The surface that this antibody covers is mostly helical, with a greasy strip of phenylalanine, leucine and alanine side chains running between patches of acidic residues. It belongs to a DUF3231 family protein from Bacillus, and the sequence used here may be only one domain of it. The structures and binding effects described below all come from computation, and none has been tested by experiment.

Target: MLHYGEVFDIWSYLLAAQGAIASHQVFMNHTGDEDLKKFLESLIENDINSEIEELKTLLKVNGVALPPAPPERPVASIEDIPPGARINDAEIAAAVATGLAAGLVTCSQVMG

Starting binder, heavy chain then light chain: VH: DVQLQESGPSLVKPSQTLSLTCSVTGDSKSSGFRSWIRKFPGNRLEYMGYVVYAGFTYYNPSLKSRISITRDTSKNQYYLDLNSVTTEDTATYYCANYKLKYWGQGTLVTVSA VL: DIVLTQSPATLSVTPGNSVSLSCRASQSIRFKLHWYQQKSHESPRLLIKYALILNSGIPSRFRGRGRGTRFRLSINSVETEDFGMYFCQQDTQSPRTFGGGTKLEIK

In silico complex, binder last:
């Protein structure tokens, strides 16, 4: 049985993790680097989703309603993104490192 | 599930570079993070750093000037280099996945004259 | 760095009795604490994920509790196979750190 503080910590983390999936799907649309795209896809499918499913199960078993998830972002090519709205690979790497530092998945801290 | 195995010399002289290889086989559904962890005599564990498939690295600041973690994706191998070792670097070295669920068997490296 | 302080350093117990091991963090790590068991000449074995979730294949006599800065691992009715070292580990903030360990030994 979960206590209310445990519920809040897990619920709020799950909300953030689901938002991170949407953000990383956007990053996949912005990069032309196939290795970076494959890494982002694997991070979502194998690390973030796995953590989310375990936490969802824990909440469900304890009778706790799940937080809302944002809609998935459709696949798009970089050509469909106006130049002023594009994010480059360095910006993607920094954003991923920031999200990972916030505790979703610990990744590169090369930038410090 | 993924299988990890460490290899390299078991004895290194002070001031030399300790070089180890992590060979990865089995299910490759993880994100390609590979971590290095060491266990000192006396049971103290230290997280050393990781490399990801895309090439990004993280190094524990305590080791930053001496450590390098690299990979060869065609061989599915990941490498640890620790420069300028001393006897205080004597430890059992492990490679593991990011979540530290899958660990290699570990390899004892002794640093001795 | 986040320091994890485990207590006691050594815990002697007769099989069949229950025990509780402590891990305290120097600052809040919310629920991102994990527990490992390491027996002699073996690699660490993941027991508990995210303070609370039993890893697949781990007996139900193991239970994790806690959040924030204070965490406990409980073993209900200790079996002879449970003796060994126990470590907590956090991954809320880099570098990831481990506690100093608790040795569980036969009384």
């Amino acid at each position: 049985m979960l206590h209310y503080g445990e519920v809040f910590d897990i619920w709020s983390y799950l909300l953030a993790a689901q938002g991170a999936i949407a953000s990383h799907q956007v990053f996949m649309n912005h990069t032309g680097d196939e290795d970076l795209k494959k890494f982002l896809e694997s991070l979502i499918e194998n690390d973030i989703n796995s953590e989310i499913e375990e936490l969802k199960t824990l909440l469900k078993v304890n009778g706790v309603a799940l937080p809302p998830a944002p809609p998935e972002r459709p696949v798009a090519s970089i050509e469909d993104i106006p130049p002023g709205a594009r994010i480059n690979d360095a910006e993607i790497a920094a954003a991923v490192a920031t999200g990972l530092a916030a505790g979703l998945v610990t990744c590169s801290q090369v930038m410090g | 599930d993924v299988q990890l195995q460490e290899s390299g010399p078991s004895l290194v002289k002070p001031s030399q570079t300790l070089s180890l290889t992590c060979s990865v086989t089995g299910d490759s559904k993880s994100s390609g993070f590979r971590s290095w962890i060491r266990k000192f005599p006396g049971n103290r564990l230290e997280y050393m750093g990781y490399v990801v498939y895309a090439g990004f690295t993280y190094y524990n600041p305590s080791l930053k000037s001496r450590i390098s973690i690299t990979r060869d994706t065609s061989k599915n191998q990941y490498y640890l280099d620790l420069n300028s070792v001393t006897t205080e670097d004597t430890a059992t070295y492990y490679c593991a996945n990011y979540k530290l669920k899958y660990w290699g068997q570990g390899t004892l490296v002794t640093v001795s004259a | 760095d986040i320091v994890l302080t485990q207590s006691p350093a050594t815990l002697s117990v007769t099989p069949g009795n229950s025990v509780s091991l402590s891990c305290r963090a120097s600052q809040s790590i919310r629920f991102k604490l994990h527990w490992y068991q390491q027996k002699s000449h073996e690699s660490p074995r993941l027991l508990i994920k995210y303070a609370l979730i039993l890893n697949s294949g781990i007996p139900s006599r193991f239970r994790g509790r806690g959040r924030g800065t204070r965490f406990r691992l409980s073993i209900n009715s200790v079996e002879t196979e449970d003796f060994g070292m126990y470590f907590c580990q956090q991954d809320t903030q880099s570098p990831r750190t481990f506690g100093g360990g608790t040795k569980l030994e036969i009384k």

Numbering runs sequentially along each chain as shown, not by an antibody scheme. In the starting model, the heavy chain covers the target's F39, L43, A93 and C107 with F33, Y50, V52, A54 and F56, while its K99 pairs with the target's E51. The light chain lies over the target's D9, I10, Y13 and L58, and its K49 pairs with the target's E54. This binder is the first reference, and each round is compared with the reference of the moment.

The first round tests heavy-chain V52L in CDR-H2. The valine rests against the target's F39. Introduced into this binder, V52L is predicted to be a neutral change for binding, so the reference stays as it is. The leucine still lies on F39, and although the pose shifts, heavy-chain Y53 gains D33, L36 and F39 while F33 loses L43 and A54 loses F39. One greasy side chain has replaced another of similar size, which probably explains the small effect.

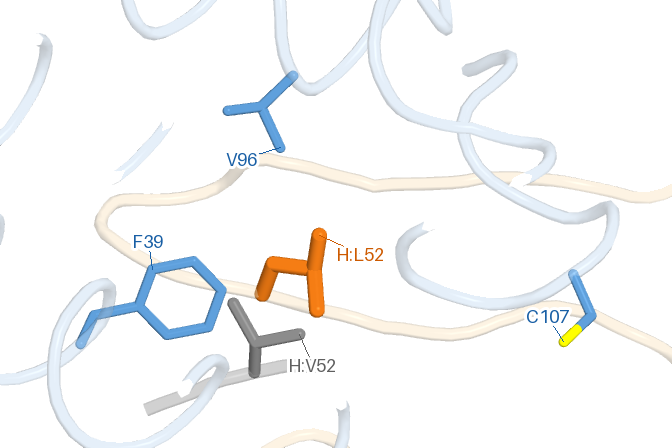
Heavy-chain V52L, with the old side chain in gray, the new one in orange and the target's F39, V96 and C107 in blue. Here and below, any dashes link polar atoms that lie close in one sampled model; the description keeps to bonds found in a majority of the models.

The next substitution is light-chain F31V in CDR-L1. The phenylalanine sits among the target's D9, I10, Y13 and L55. With F31V, the hold of the binder on the target is predicted to tighten, and the substitution is carried into the reference. The valine keeps only D9 and I10, so its own contacts do not explain the gain. The pose shifts, however, and heavy-chain Y50 now hydrogen-bonds to the backbone of A97 and meets A101, which Y58 also reaches. The smaller side chain may be what allows this closer heavy-chain fit.

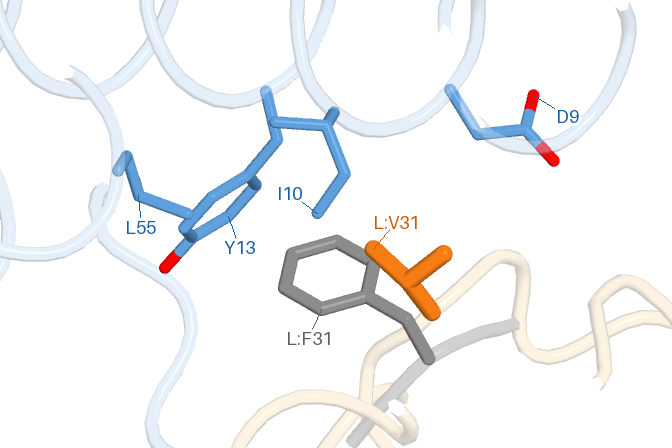
Light-chain F31V, with the target's D9, I10, Y13 and L55.

Three substitutions come together in the following round: heavy-chain S31D, light-chain K32R and light-chain D91N. S31 touches the target's F39 and S42 and hydrogen-bonds to D47. K32 lies on Y13 and bonds to the backbone of G103, which D91 also touches. The triple variant is likely a poorer binder than the reference, which is kept. D31 has no lasting contact, R32 moves its hydrogen bond to the backbone of A102, and N91 makes only light contact. An acid placed near the target's D47 is probably repelled, though the three effects cannot be separated.

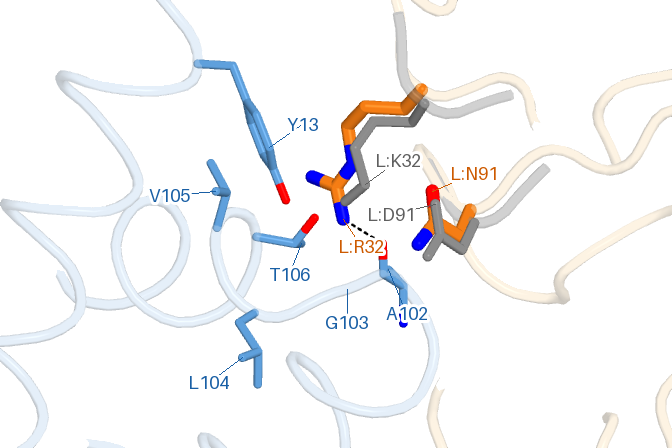
Light-chain K32R and D91N, with the target's Y13, A102, G103, L104, V105 and T106.

Light-chain S94Q is then tried alone in CDR-L3, where the serine rests against the target's A101. Introduced into this binder, S94Q is predicted to be a setback for binding, and the serine remains. Q94 finds no stable partner, heavy-chain Y50 and Y58 both lose A101, and heavy-chain Y98 loses D47. The longer glutamine is probably too bulky for this spot.

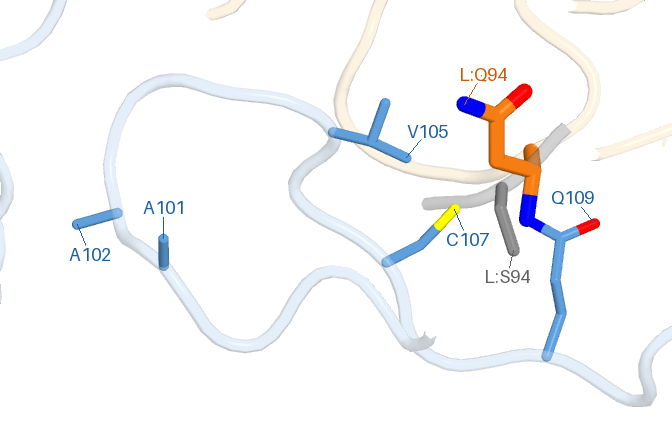
Light-chain S94Q, with the target's A101, A102, V105, C107 and Q109.

Another set of three joins heavy-chain S31K, V52I and A54D. In the reference, S31 contacts the target's F39, S42 and D47, V52 lies on F39, and A54 touches L36 and F39. With S31K, V52I and A54D, the hold of the binder on the target is predicted to loosen, and none is kept. K31 forms a salt bridge with D35, and I52 moves from F39 to A97. D54 ends up close to the target's D33, and repulsion between these two acids may contribute to the loss, though no single substitution can be blamed.

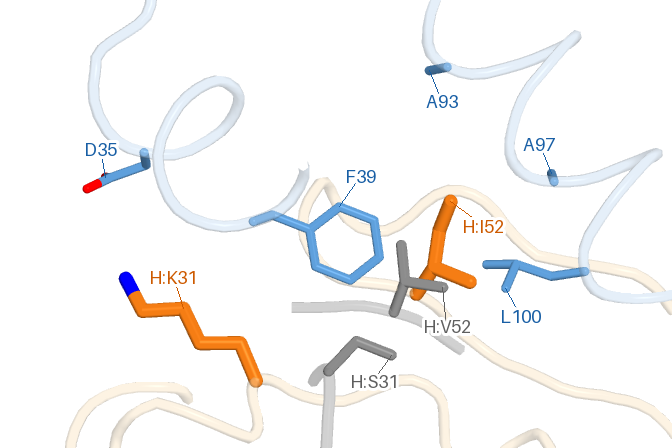
Heavy-chain S31K and V52I, with the old binder laid onto the new pose and the target's D35, F39, A93, A97 and L100.

Heavy-chain S30T is next combined with light-chain D91S and T92F. S30 makes slight contact with the target's S42 and N46, D91 rests on G103, and T92 grazes A102. The combination is likely on par with the reference, which does not change. The backbone of T30 now hydrogen-bonds to S42 and N46, and light-chain S94 gains a bond to the backbone of A101. S91 and F92 touch the target only lightly, and heavy-chain Y98 loses G103. Small gains and losses may simply cancel.

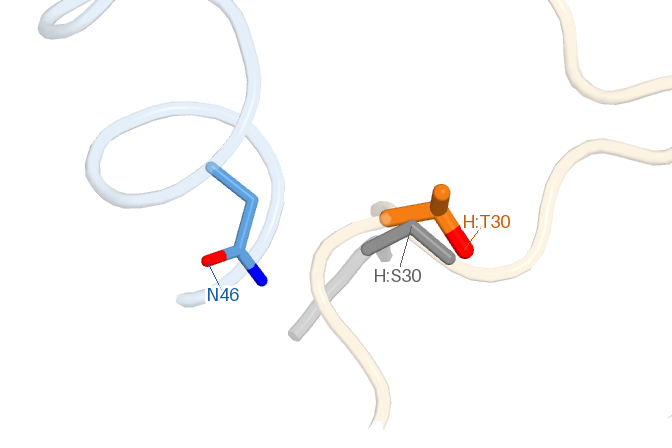
Heavy-chain S30T, with the target's N46.

Light-chain R30Y follows alone in CDR-L1, where the arginine only grazes the target's D9. Introduced into this binder, R30Y is predicted to be a setback for binding, and R30 stays. Y30 does find a contact, against C107, but heavy-chain Y50 loses A101 and Y98 loses D47. The cost therefore seems to lie across the interface and not at the tyrosine itself.

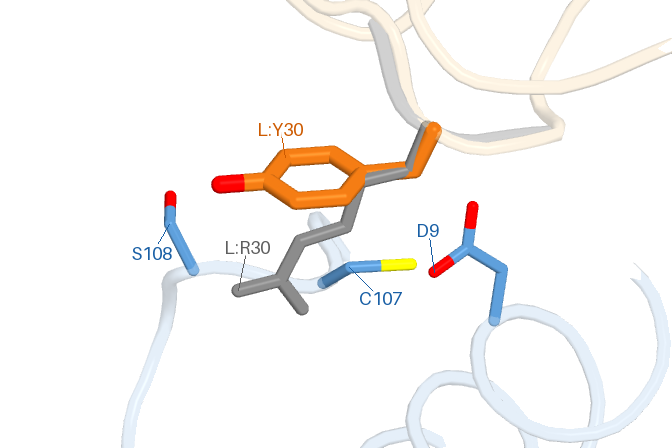
Light-chain R30Y, with the target's D9, C107 and S108.

The next three are heavy-chain Y98H, light-chain V31I and light-chain D91G. Y98 lies against the target's D47, L100 and G103 and bonds to the backbone of G103. V31 covers D9 and I10, and D91 touches G103. With Y98H, V31I and D91G, the binder's hold on the target is predicted to weaken, and the reference stands. H98 keeps only L100, I31 adds Y13 to its old contacts, and G91 touches A102 and G103 faintly. The smaller histidine ring probably covers less than tyrosine, but the round does not isolate it.

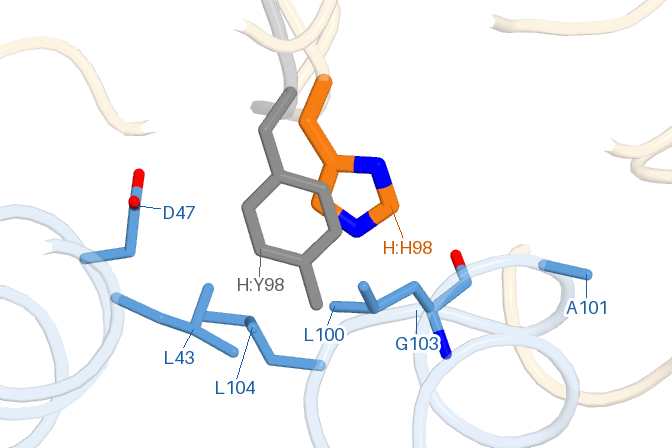
Heavy-chain Y98H, with the target's L43, D47, L100, A101, G103 and L104.

Heavy-chain G32R and V52W are now joined by light-chain V31A. G32 skims the target's F39, V52 rests on the same residue, and V31 covers D9 and I10. The triple variant is likely a much poorer binder than the reference, and all three are dropped. The model settles on no reliable arrangement, so there are no new contacts to interpret. Two much larger heavy-chain side chains may be hard to fit here, but the blame cannot be divided.

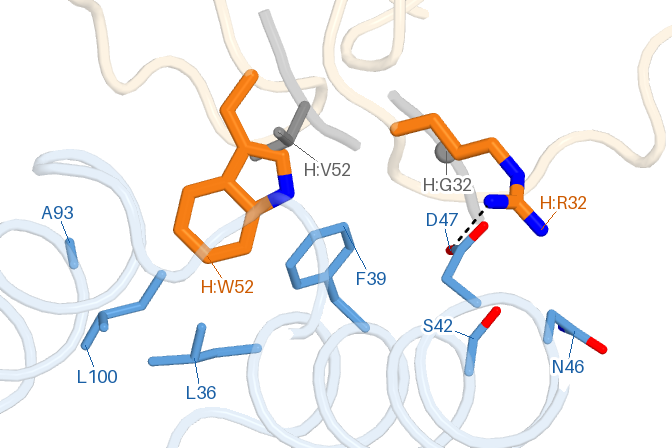
Heavy-chain V52W and G32R, with the target's L36, F39, S42, N46, D47, A93 and L100.

Heavy-chain K29L is tested alone in CDR-H1, where the backbone of K29 hydrogen-bonds to the target's N46. Introduced into this binder, K29L is predicted to be a severe setback for binding, and the lysine is retained. L29 has no stable contact, and heavy-chain Y50, Y58 and Y98 lose L100, A101 and D47 respectively. Since leucine also has a backbone, the contacts do not show why the loss is so large.

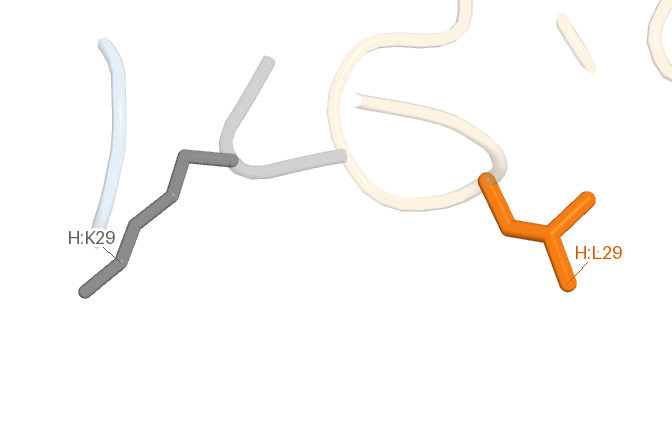
Heavy-chain K29L, with the old binder laid onto the new pose.

Heavy-chain S30T returns, this time with heavy-chain Y98R and light-chain T92L. S30 and T92 touch the target only lightly, at S42 and N46 and at A102, while Y98 covers D47, L100 and G103. With these substitutions, the hold of the binder on the target is predicted to be unchanged, and so is the reference. R98 forms salt bridges with D47 and E51 but gives up L100 and G103. T30 reaches K38, and L92 grazes A102 and T106. Attraction between opposite charges may make up for the lost tyrosine contacts.

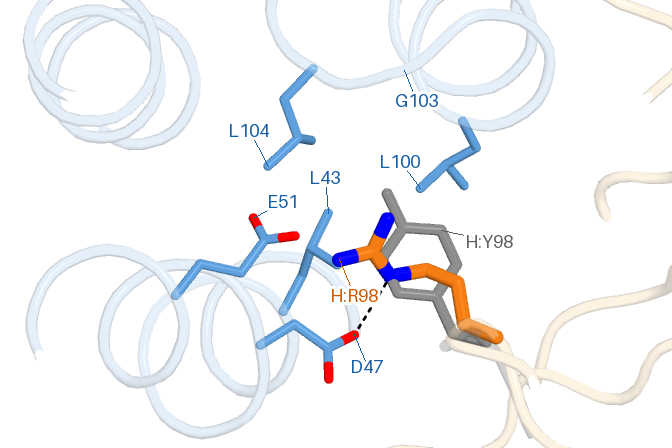
Heavy-chain Y98R, with the target's L43, D47, E51, L100, G103 and L104.

The next combination is heavy-chain S30T and V52F with light-chain R30Y. S30 skims S42 and N46 on the target, V52 rests on F39, and R30 grazes D9. The combination is likely a better binder than the reference, and all three substitutions are carried forward. F52 spreads over L36, F39, A93, V96 and A97, and T30 touches F39. Y30 contacts D9, Y13 and S108, with hydrogen bonds to S12 and to the backbone of D9 and Y13. A large aromatic ring suits the greasy strip and is a plausible contributor, but the credit is shared.

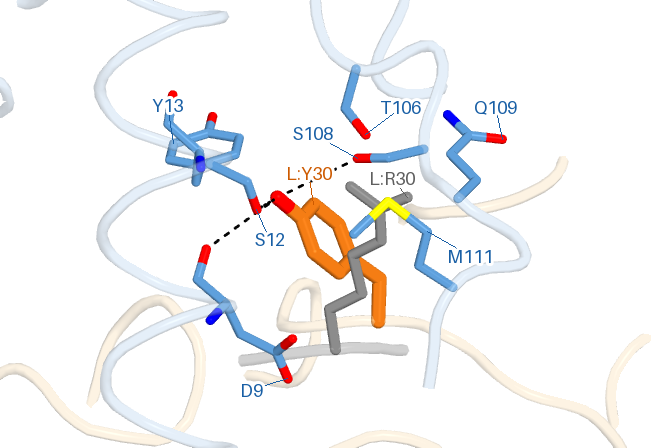
Light-chain R30Y, with the target's D9, S12, Y13, T106, S108, Q109 and M111.

Light-chain D91S is now tried alone. The aspartate makes slight contact with the target's A101, A102 and G103. Introduced into this binder, D91S is predicted to be a neutral change for binding, and D91 stays. The serine touches the same three residues just as lightly, so neither the charge nor the size of this side chain seems to matter much.

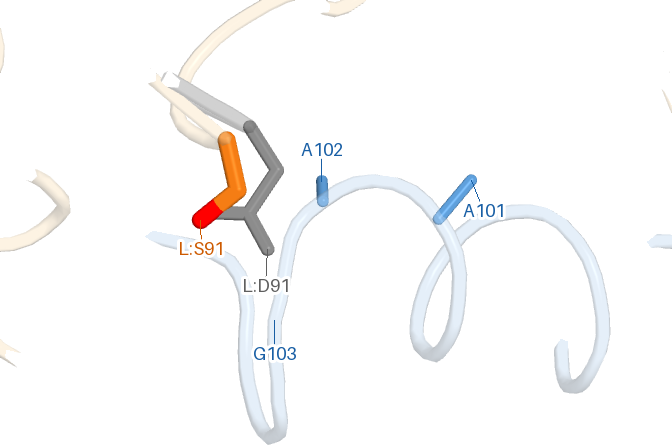
Light-chain D91S, with the target's A101, A102 and G103.

Heavy-chain Y53M comes next in CDR-H2. The tyrosine lies against the target's D35, L36 and F39 and hydrogen-bonds to the backbone of D35. With Y53M, the hold of the binder on the target is predicted to loosen greatly, and the tyrosine is kept. M53 still covers L36 and F39 but loses D35, while heavy-chain Y50 loses A97 and A101. Methionine has no hydroxyl group to replace the lost hydrogen bond, which probably accounts for part of the damage.

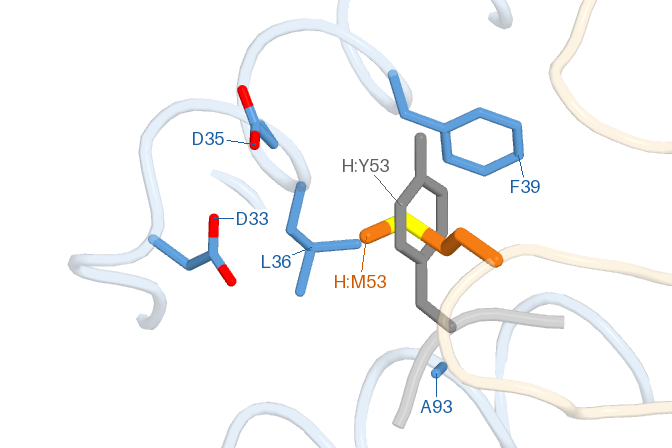
Heavy-chain Y53M, with the target's D33, D35, L36, F39 and A93.

Heavy-chain F33V is then combined with light-chain K32Y and Y50N. F33 rests on the target's A97 and L100, K32 touches T106, and light-chain Y50 both covers and hydrogen-bonds to Y13 and E51. The triple variant is likely a far poorer binder than the reference, which is unchanged. No dependable pose emerges, so the new contacts are unknown. Valine and asparagine offer less surface than the rings they replace, which may contribute.

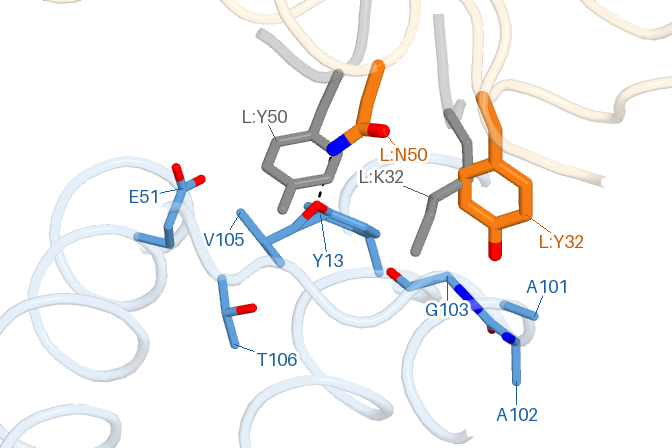
Light-chain K32Y and Y50N, with the target's Y13, E51, A101, A102, G103, V105 and T106.

Heavy-chain G32D, F33I and F56Y are introduced together. G32 skims the target's F39, F33 lies on A97 and L100, and F56 on A94 and A97. Introduced into this binder, the trio is predicted to be an improvement for binding, and all three join the reference. I33 covers F39 and L100, Y56 meets A93, and D32 still only skims F39. Nearby, the backbone of T30 bonds to S42, and S31 gains S42 and L43, while Y50 loses A97 and A101. I33 keeps the greasy character this spot seems to need, but no one substitution can claim the gain.

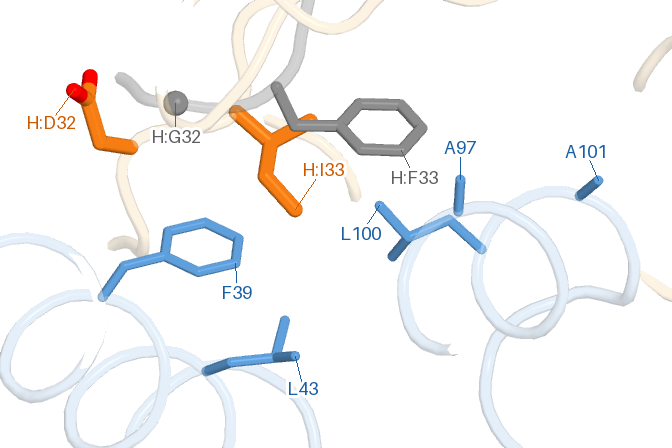
Heavy-chain F33I and G32D, with the target's F39, L43, A97, L100 and A101.

Light-chain V31L is tested alone against this reference, in which V31 covers the target's D9 and I10. With V31L, the hold of the binder on the target is predicted to be unchanged, and the valine stays. L31 adds Y13, but light-chain Y30 loses S108. The extra contact and the lost one may offset each other.

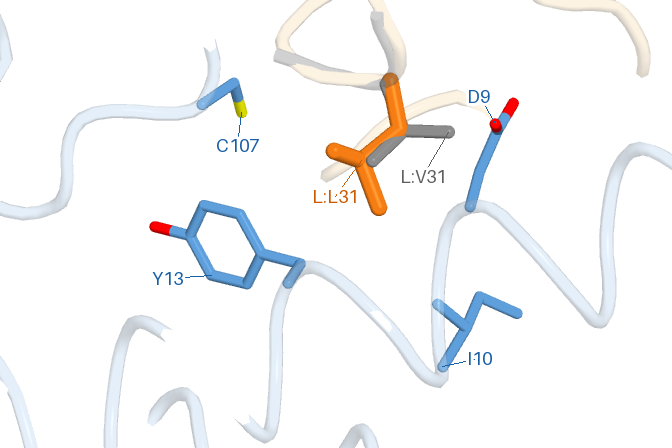
Light-chain V31L, with the target's D9, I10, Y13 and C107.

The best design overall is therefore the reference that carries heavy-chain S30T, G32D, F33I, V52F and F56Y with light-chain R30Y and F31V. It is predicted to bind far better than the starting binder.

Best binder, heavy chain then light chain: VH: DVQLQESGPSLVKPSQTLSLTCSVTGDSKTSDIRSWIRKFPGNRLEYMGYVFYAGYTYYNPSLKSRISITRDTSKNQYYLDLNSVTTEDTATYYCANYKLKYWGQGTLVTVSA VL: DIVLTQSPATLSVTPGNSVSLSCRASQSIYVKLHWYQQKSHESPRLLIKYALILNSGIPSRFRGRGRGTRFRLSINSVETEDFGMYFCQQDTQSPRTFGGGTKLEIK

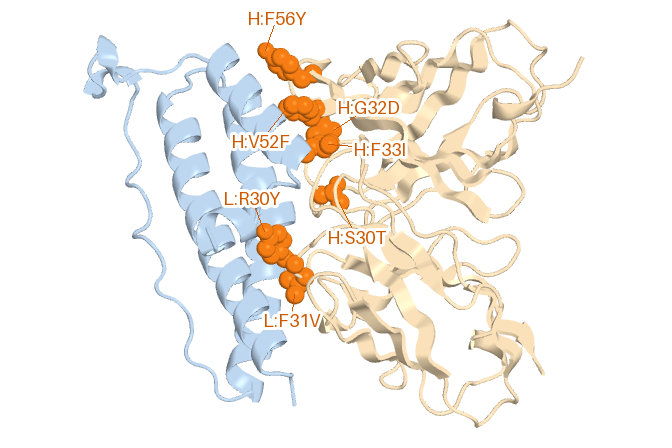
The whole complex, with the target in pale blue, the binder in pale orange and the side chains that differ from the start as orange spheres.

The predictions favor a binder that meets the target's greasy strip, around F39, A93, A97 and L100, with hydrophobic or aromatic side chains at heavy-chain 33, 52 and 56. Phenylalanine at 52 and isoleucine at 33 appear in the improved combinations, whereas tryptophan at 52 and valine at 33 appear only in combinations that fail badly. Heavy-chain Y53 is the clearest single requirement, because it pairs a ring for L36 and F39 with a polar group for the acidic D33 and D35. K29 also appears worth keeping, for reasons the contacts leave open.

On the light chain, position 94 favors a small serine beside A101, and position 31 favors valine or leucine over phenylalanine. Tyrosine at position 30 is predicted to hurt alone but appears in an improved combination, so its value seems to depend on its surroundings. K49 and R67 suit the acidic E54 and D9, and Y50 suits Y13 and E51. Position 91 tolerates change.

What the predictions advise against is extra bulk at light-chain 94 and, more tentatively, new acids at heavy-chain 31 or 54, close to the target's own acids.